# Fitting a minibinder to an acidic phage protein

The target, a phage protein from Enterobacteriaceae, offers a surface on which aromatic rings lie among acidic side chains. A partner must find a way to cover greasy patches without stranding the charges beside them. Every structure and outcome here is a computed prediction, with nothing measured.

Target: MNKLLSLELQKDILDALLVFHPHRMTADQYFDCFGDCDEFQMLANVDALIGQGLIDDTAIHVCDGEKFISLGS

Starting minibinder, 93 residues: MEAFEIIRKMIEEVFPSFREIKAEPGLSEEEKIRAIYFILKRLREELAEFRNSLTKEEVDELLEEARELARDSTSRLDMIFAWYLHRILRSLQ

Each round makes substitutions in the parent sequence, the best binder design so far. The starting design has no reliably predicted position on the target.

## 1. p.Ile33Leu and p.Tyr37Val

Both substitutions fall in the binder's second helix, where neither original residue has a known contact. The variant performs about as well as the parent sequence in silico and is set aside. Rearranging one aliphatic side chain and removing an aromatic ring leaves the docking unresolved.

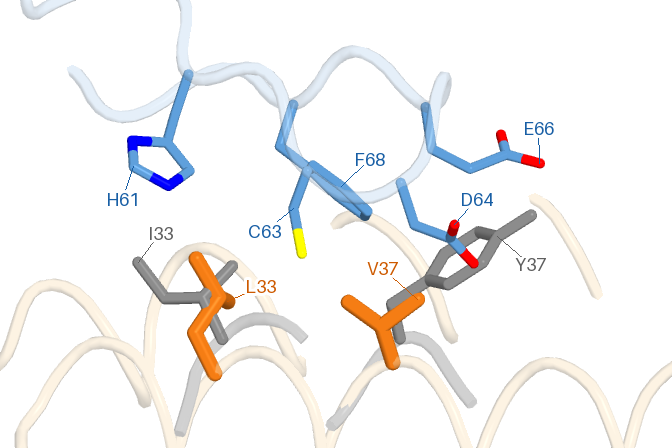
Binder p.Ile33Leu and p.Tyr37Val are shown with target His61, Cys63, Asp64, Glu66 and Phe68, with old side chains gray, new ones orange and target residues blue. Throughout, dashed lines are the polar contacts of just the one model drawn; only those that persist from model to model count as bonds in the text.

## 2. p.Arg67Met and p.Arg76Asn

Two binder arginines without assigned partners, in the third and fourth helices, become neutral residues. Predicted binding is essentially unchanged, so the parent sequence stays. Shedding these positive charges does not produce a settled complex.

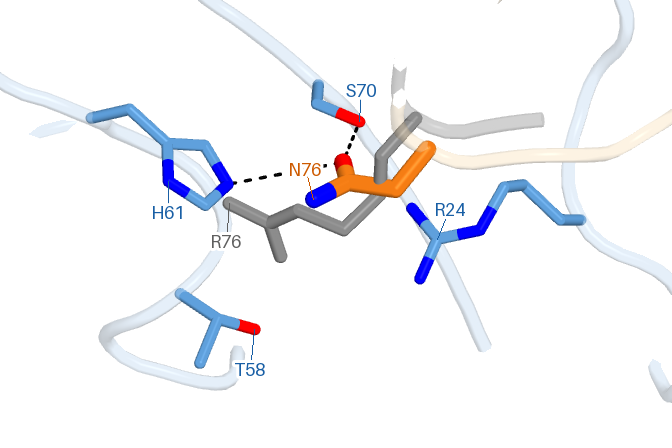
Binder p.Arg76Asn is shown with target Arg24, Thr58, His61 and Ser70.

## 3. p.Tyr37Phe

Tyr37 in the binder's second helix, whose contacts are unknown, keeps its ring but loses its hydroxyl. The result is a near tie in silico, and the substitution is dropped. With neither version reliably docked, this says little about the hydroxyl's value.

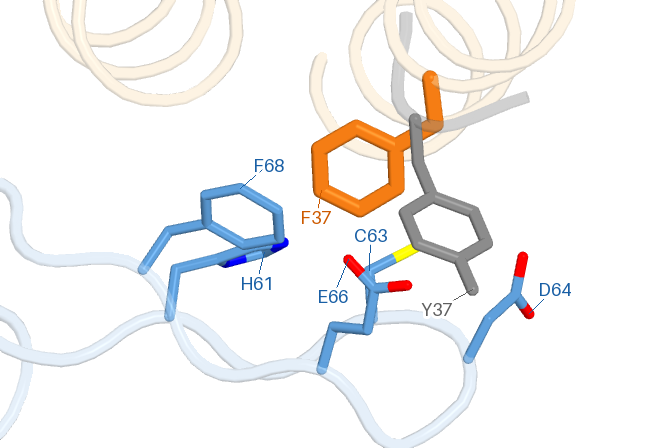
Binder p.Tyr37Phe appears with target His61, Cys63, Asp64, Glu66 and Phe68.

## 4. p.Arg76Leu

A hydrophobic leucine replaces Arg76, which has no established partner, early in the binder's fourth helix. This variant is expected to be a weaker binder and is discarded. Its placement remains uncertain, so no contact explains the decline.

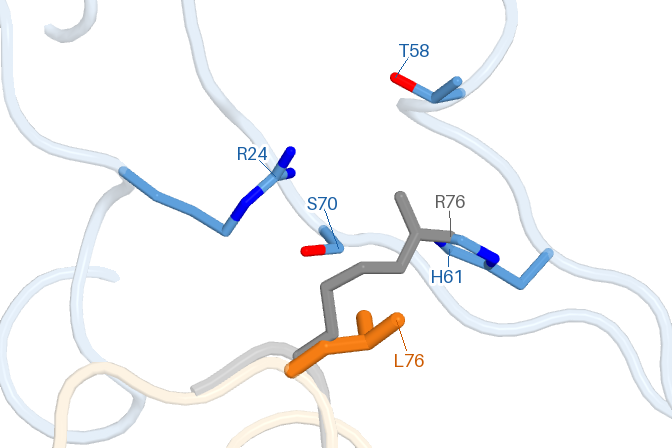
Binder p.Arg76Leu is drawn with target Arg24, Thr58, His61 and Ser70.

## 5. p.Tyr84Arg

In the binder's fourth helix, Tyr84, also without defined contacts, gives way to a flexible cation. The variant underperforms in silico and is not kept. No dependable pose emerges, which suggests that extra positive charge is not automatically useful against an acidic target.

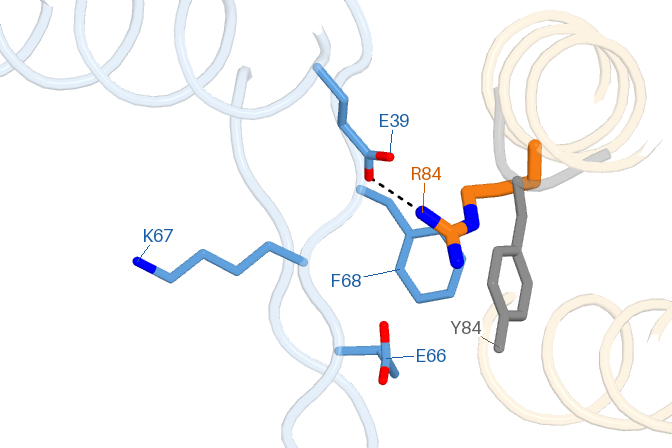
Binder p.Tyr84Arg is shown with target Glu39, Glu66, Lys67 and Phe68.

## 6. p.His86Ile and p.Arg87Phe

Two polar neighbors in the binder's fourth helix, neither with a known partner, become hydrophobic. A weaker binder is expected, and the parent sequence stands. The complex is still unresolved, and the loss cannot be assigned to either substitution alone.

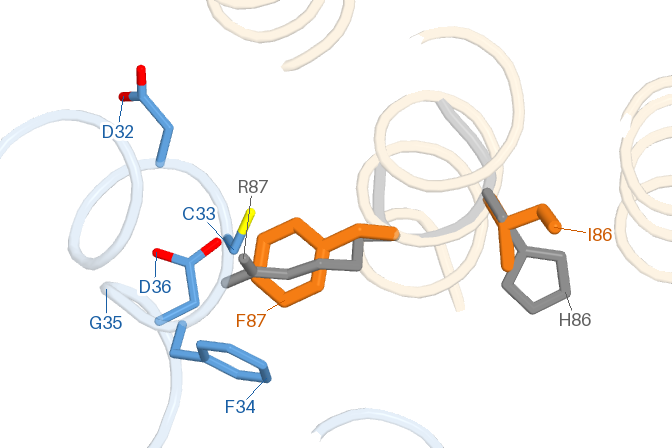
Binder p.His86Ile and p.Arg87Phe appear with target Asp32, Cys33, Phe34, Gly35 and Asp36, with the old binder superposed on the new pose.

## 7. p.Trp83Lys

Lysine replaces the bulky Trp83 in the binder's fourth helix, where contacts cannot yet be assigned. In silico, the variant underperforms and is rejected. A charged amine may suit this position poorly, but there is no trustworthy structure to check that against.

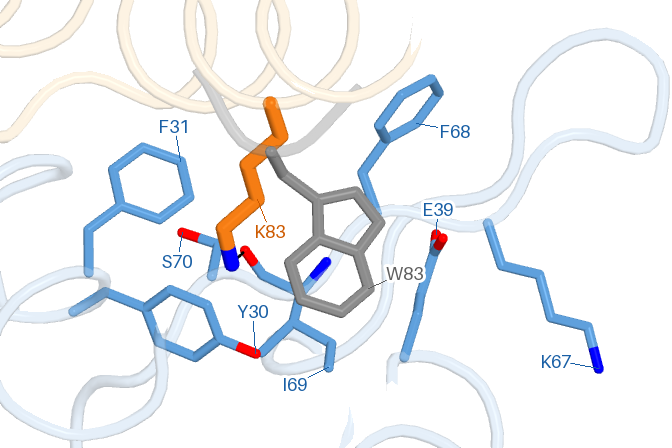
Binder p.Trp83Lys is drawn with target Tyr30, Phe31, Glu39, Lys67, Phe68, Ile69 and Ser70.

## 8. p.Arg34His

Arg34 in the binder's second helix, with no identified contact, becomes a shorter, mostly neutral histidine. The variant roughly matches the parent sequence in silico and is not carried forward. How it sits on the target remains unclear.

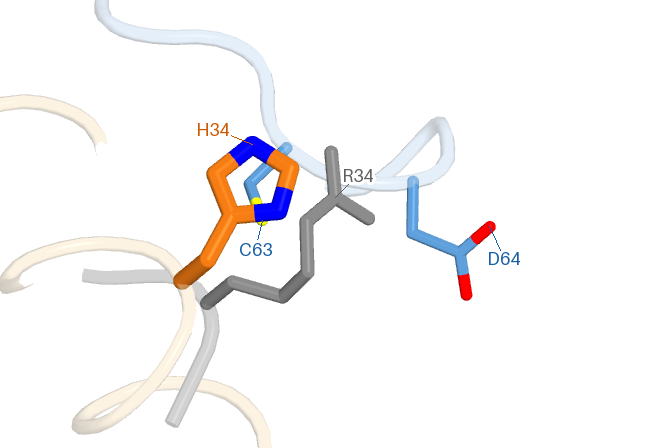
Binder p.Arg34His appears with target Cys63 and Asp64.

## 9. p.Arg67Leu and p.Thr74Ala

Arg67 in the binder's third helix and Thr74 in the following loop, both without known partners, become nonpolar. The pair outperforms the starting design in silico, and this variant becomes the parent sequence.

A credible pose now appears. Binder Leu67 grazes the target's Ala27, Asp28 and Phe31, while binder Ala74 lightly touches the target's Arg24 and Thr26. Smaller nonpolar side chains may let the surfaces approach more closely, although the two effects cannot be separated. Methionine at 67 brought no gain in round 2, with a different accompanying substitution.

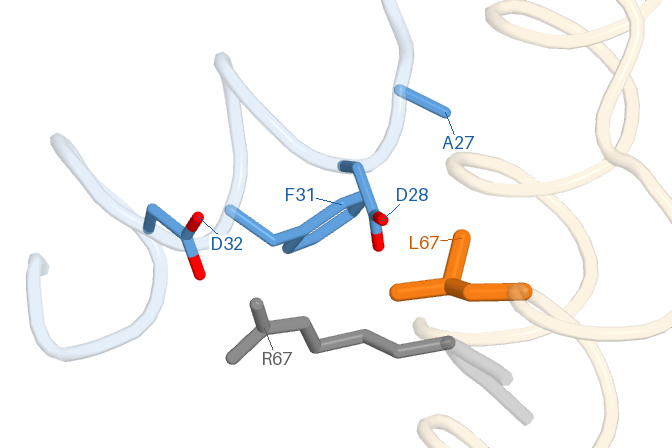
Binder p.Arg67Leu is shown with target Ala27, Asp28, Phe31 and Asp32.

## 10. p.Trp83Thr

In the binder's fourth helix, Trp83 lies against the target's Tyr30, Glu39, Phe68 and Ile69. Threonine is a far smaller replacement. The variant is expected to be a stronger binder and is adopted.

Thr83 only brushes the target's Phe31, Glu39, Phe68 and Ile69, but packing shifts elsewhere. Binder Tyr37, Arg71 and Ala74 settle against target Glu66, Asp28 and Arg24, respectively, while binder Leu63 leaves target Phe31 and binder Arg76 stops packing against target Arg24. The indole may have held the surfaces apart. Since lysine fared poorly here on the starting design, a compact, uncharged residue seems preferable.

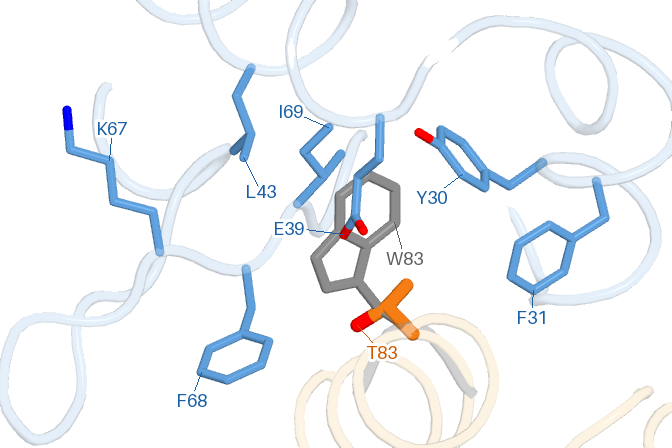
Binder p.Trp83Thr is drawn with target Tyr30, Phe31, Glu39, Leu43, Lys67, Phe68 and Ile69.

## 11. p.Leu67Ile

Leu67 in the binder's third helix now rests on the target's Phe31, and isoleucine moves its branch point nearer the backbone. This isomer underperforms in silico, so leucine stays.

Ile67 still reaches that ring, and binder Arg76 again packs against target Arg24. However, binder Tyr37, Ala74 and Ile80 lose their packing with target Glu66, Thr26 and Phe68, respectively. The β-branch may nudge the helix enough to loosen distant contacts.

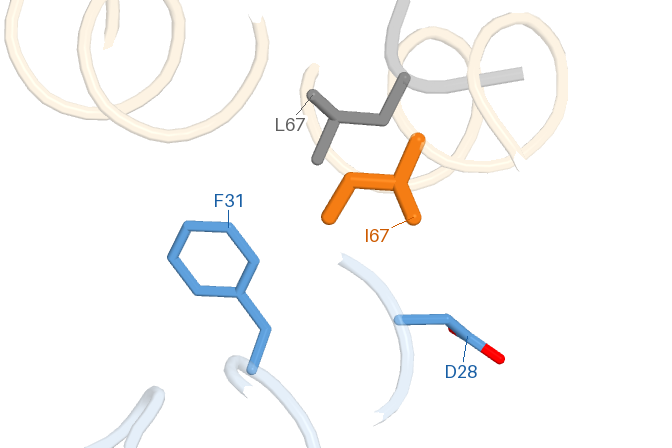
Binder p.Leu67Ile appears with target Asp28 and Phe31.

## 12. p.Arg76Pro

Binder Arg76, near the start of the fourth helix, holds its positive charge close to the target's Arg24. Proline removes that charge and restricts the backbone. A stronger binder is expected, and the substitution joins the parent sequence.

Pro76 packs against the target's Arg24. Binder Asp72 gains packing and a hydrogen bond to the backbone at target Ala27, and binder Leu63 takes over from Leu67 on target Phe31. Binder Arg71 loses its packing with target Asp28, and binder Tyr84 its hydrogen bond to target Glu66.

Relief of repulsion is probably only part of the reason, since on the starting design leucine did worse and asparagine, paired with Met67, changed little. Proline is well tolerated in a helix's first turn and may also steady the preceding loop.

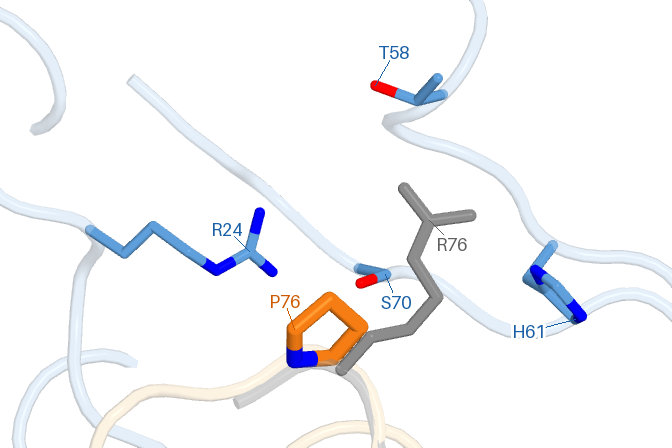
Binder p.Arg76Pro is shown with target Arg24, Thr58, His61 and Ser70.

## 13. p.Tyr37Ile and p.Ser73Lys

Tyr37 in the binder's second helix covers the target's Cys63, Asp64, Glu66 and Phe68, hydrogen bonding to both acids. Ser73 in the binder's loop has no persistent partner. With both replaced, the variant is expected to be a much weaker binder and is discarded.

Ile37 retains only the packing on target Cys63 and Phe68. Lys73 forms a salt bridge with target Asp28 and a main-chain hydrogen bond with target Ala27, but binder Asp72 loses its bonds to the backbone of both. These and some new packing from the fourth helix apparently fail to repay the lost hydrogen bonds. Either substitution could be responsible, and the earlier ties at position 37 offer little guidance because those designs lacked a settled pose.

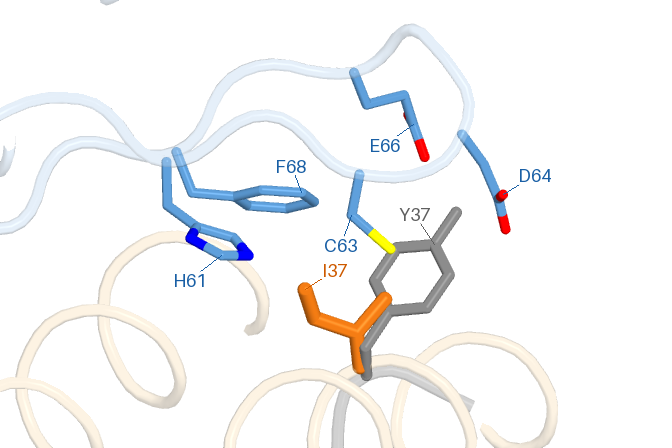
Binder p.Tyr37Ile is drawn with target His61, Cys63, Asp64, Glu66 and Phe68.

## 14. p.Asp72Gly

Asp72 in the binder's loop packs against the target's Thr26 and Ala27 and hydrogen bonds to the backbone of target Ala27 and Asp28. Glycine removes the side chain entirely. The variant underperforms badly in silico, and aspartate is retained.

Gly72 merely skims target Thr26 and Asp28, and binder Leu67 displaces Leu63 on target Phe31. The carboxylate probably caps exposed backbone NH groups at the start of a target helix, which would explain how an acid can suit an acidic target. Glycine may also slacken the loop.

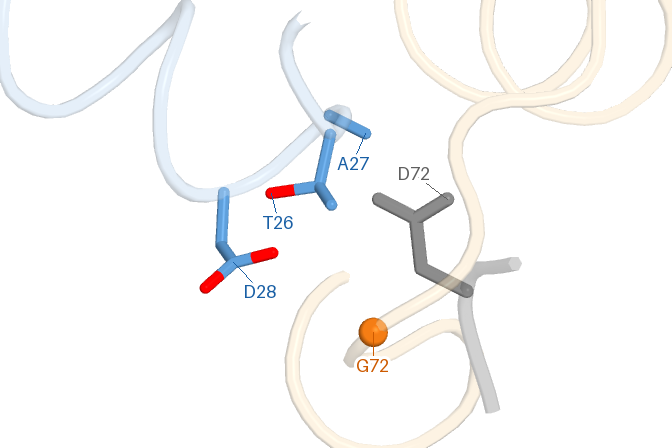
Binder p.Asp72Gly appears with target Thr26, Ala27 and Asp28.

## 15. p.Ile80Ala

Ile80 in the binder's fourth helix sits against the target's His61 and Phe68, both on strands. Trimming it to alanine gives what is expected to be a weaker binder, so the parent sequence is unchanged.

Ala80 makes only glancing contact with target Ile69 and Ser70. Binder Ala82 reaches target Phe31 and binder Thr83 bonds to the backbone of target Ile69, but binder Glu30 loses its hydrogen bond to target His61 and binder Asp72 releases target Ala27. A methyl group seems too small to fill the space beside the two rings, letting the binder shift.

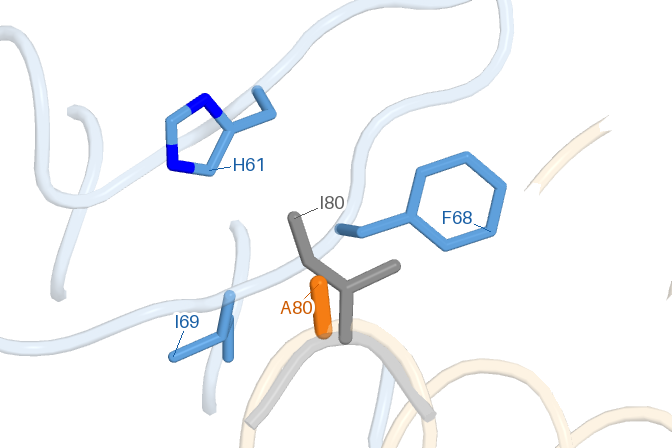
Binder p.Ile80Ala is shown with target His61, Phe68 and Ile69.

## 16. p.Leu40Ala

Leu40 in the binder's second helix makes no steady contact with the target. Its replacement by alanine underperforms by a wide margin in silico and is not kept.

Ala40 has no lasting contact either, yet binder Glu30 parts from target His61 and binder Asp72 from target Ala27, while binder Leu67 returns to target Phe31. Direct contacts at position 40 cannot explain this. Leucine may brace the binder's own core, keeping its helices aligned.

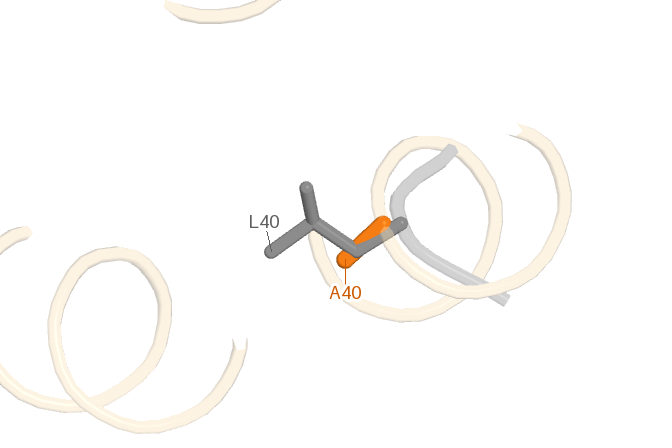
Binder p.Leu40Ala is shown with no target residue close enough to draw.

## What this target asks of a binder

The best design, from round 12, carries p.Arg67Leu, p.Thr74Ala, p.Arg76Pro and p.Trp83Thr. It has a well-defined modelled interface and is expected to be a much stronger binder than the starting design.

Final sequence: MEAFEIIRKMIEEVFPSFREIKAEPGLSEEEKIRAIYFILKRLREELAEFRNSLTKEEVDELLEEALELARDSASPLDMIFATYLHRILRSLQ

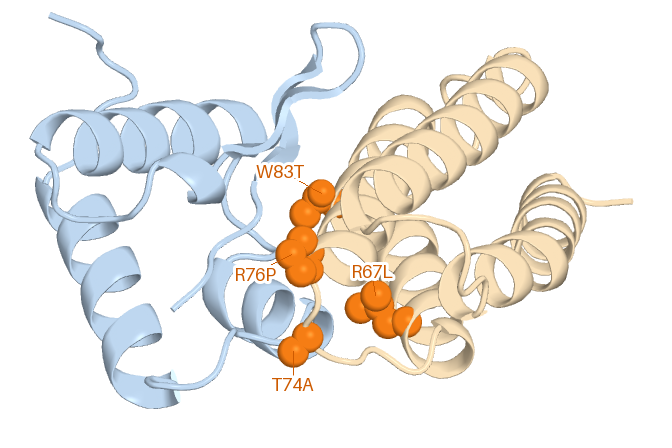
The final complex shows the target in pale blue and the binder in pale orange, with side chains that differ from the start as orange spheres.

The predictions favor nonpolar packing ringed by well-placed polar groups. Target His61 and Phe68 call for a substantial hydrophobic side chain at binder position 80, flanked by Ile33, Tyr37 and Tyr84. Target Phe31 is covered by binder Leu63, His86 and a compact, uncharged Thr83, while binder Met79 lies against target Ala27 and Tyr30. At binder position 67, leucine is preferred to isoleucine.

Along the target's stretch from Arg24 to Asp28, the models favor a backbone-binding aspartate at binder position 72, a small residue at 74 and proline at 76. Binder Tyr37 hydrogen bonds to target Asp64 and Glu66, and binder Arg44 and Arg87 form salt bridges with target Glu66, the latter also with Glu39, though none of these bonds is tested alone in the docked complex.

The predictions argue against positive charge beside target Arg24, bulk or charge at binder position 83, and shrinking binder Asp72, Ile80 or Leu40, even though that leucine has no steady contact with the target.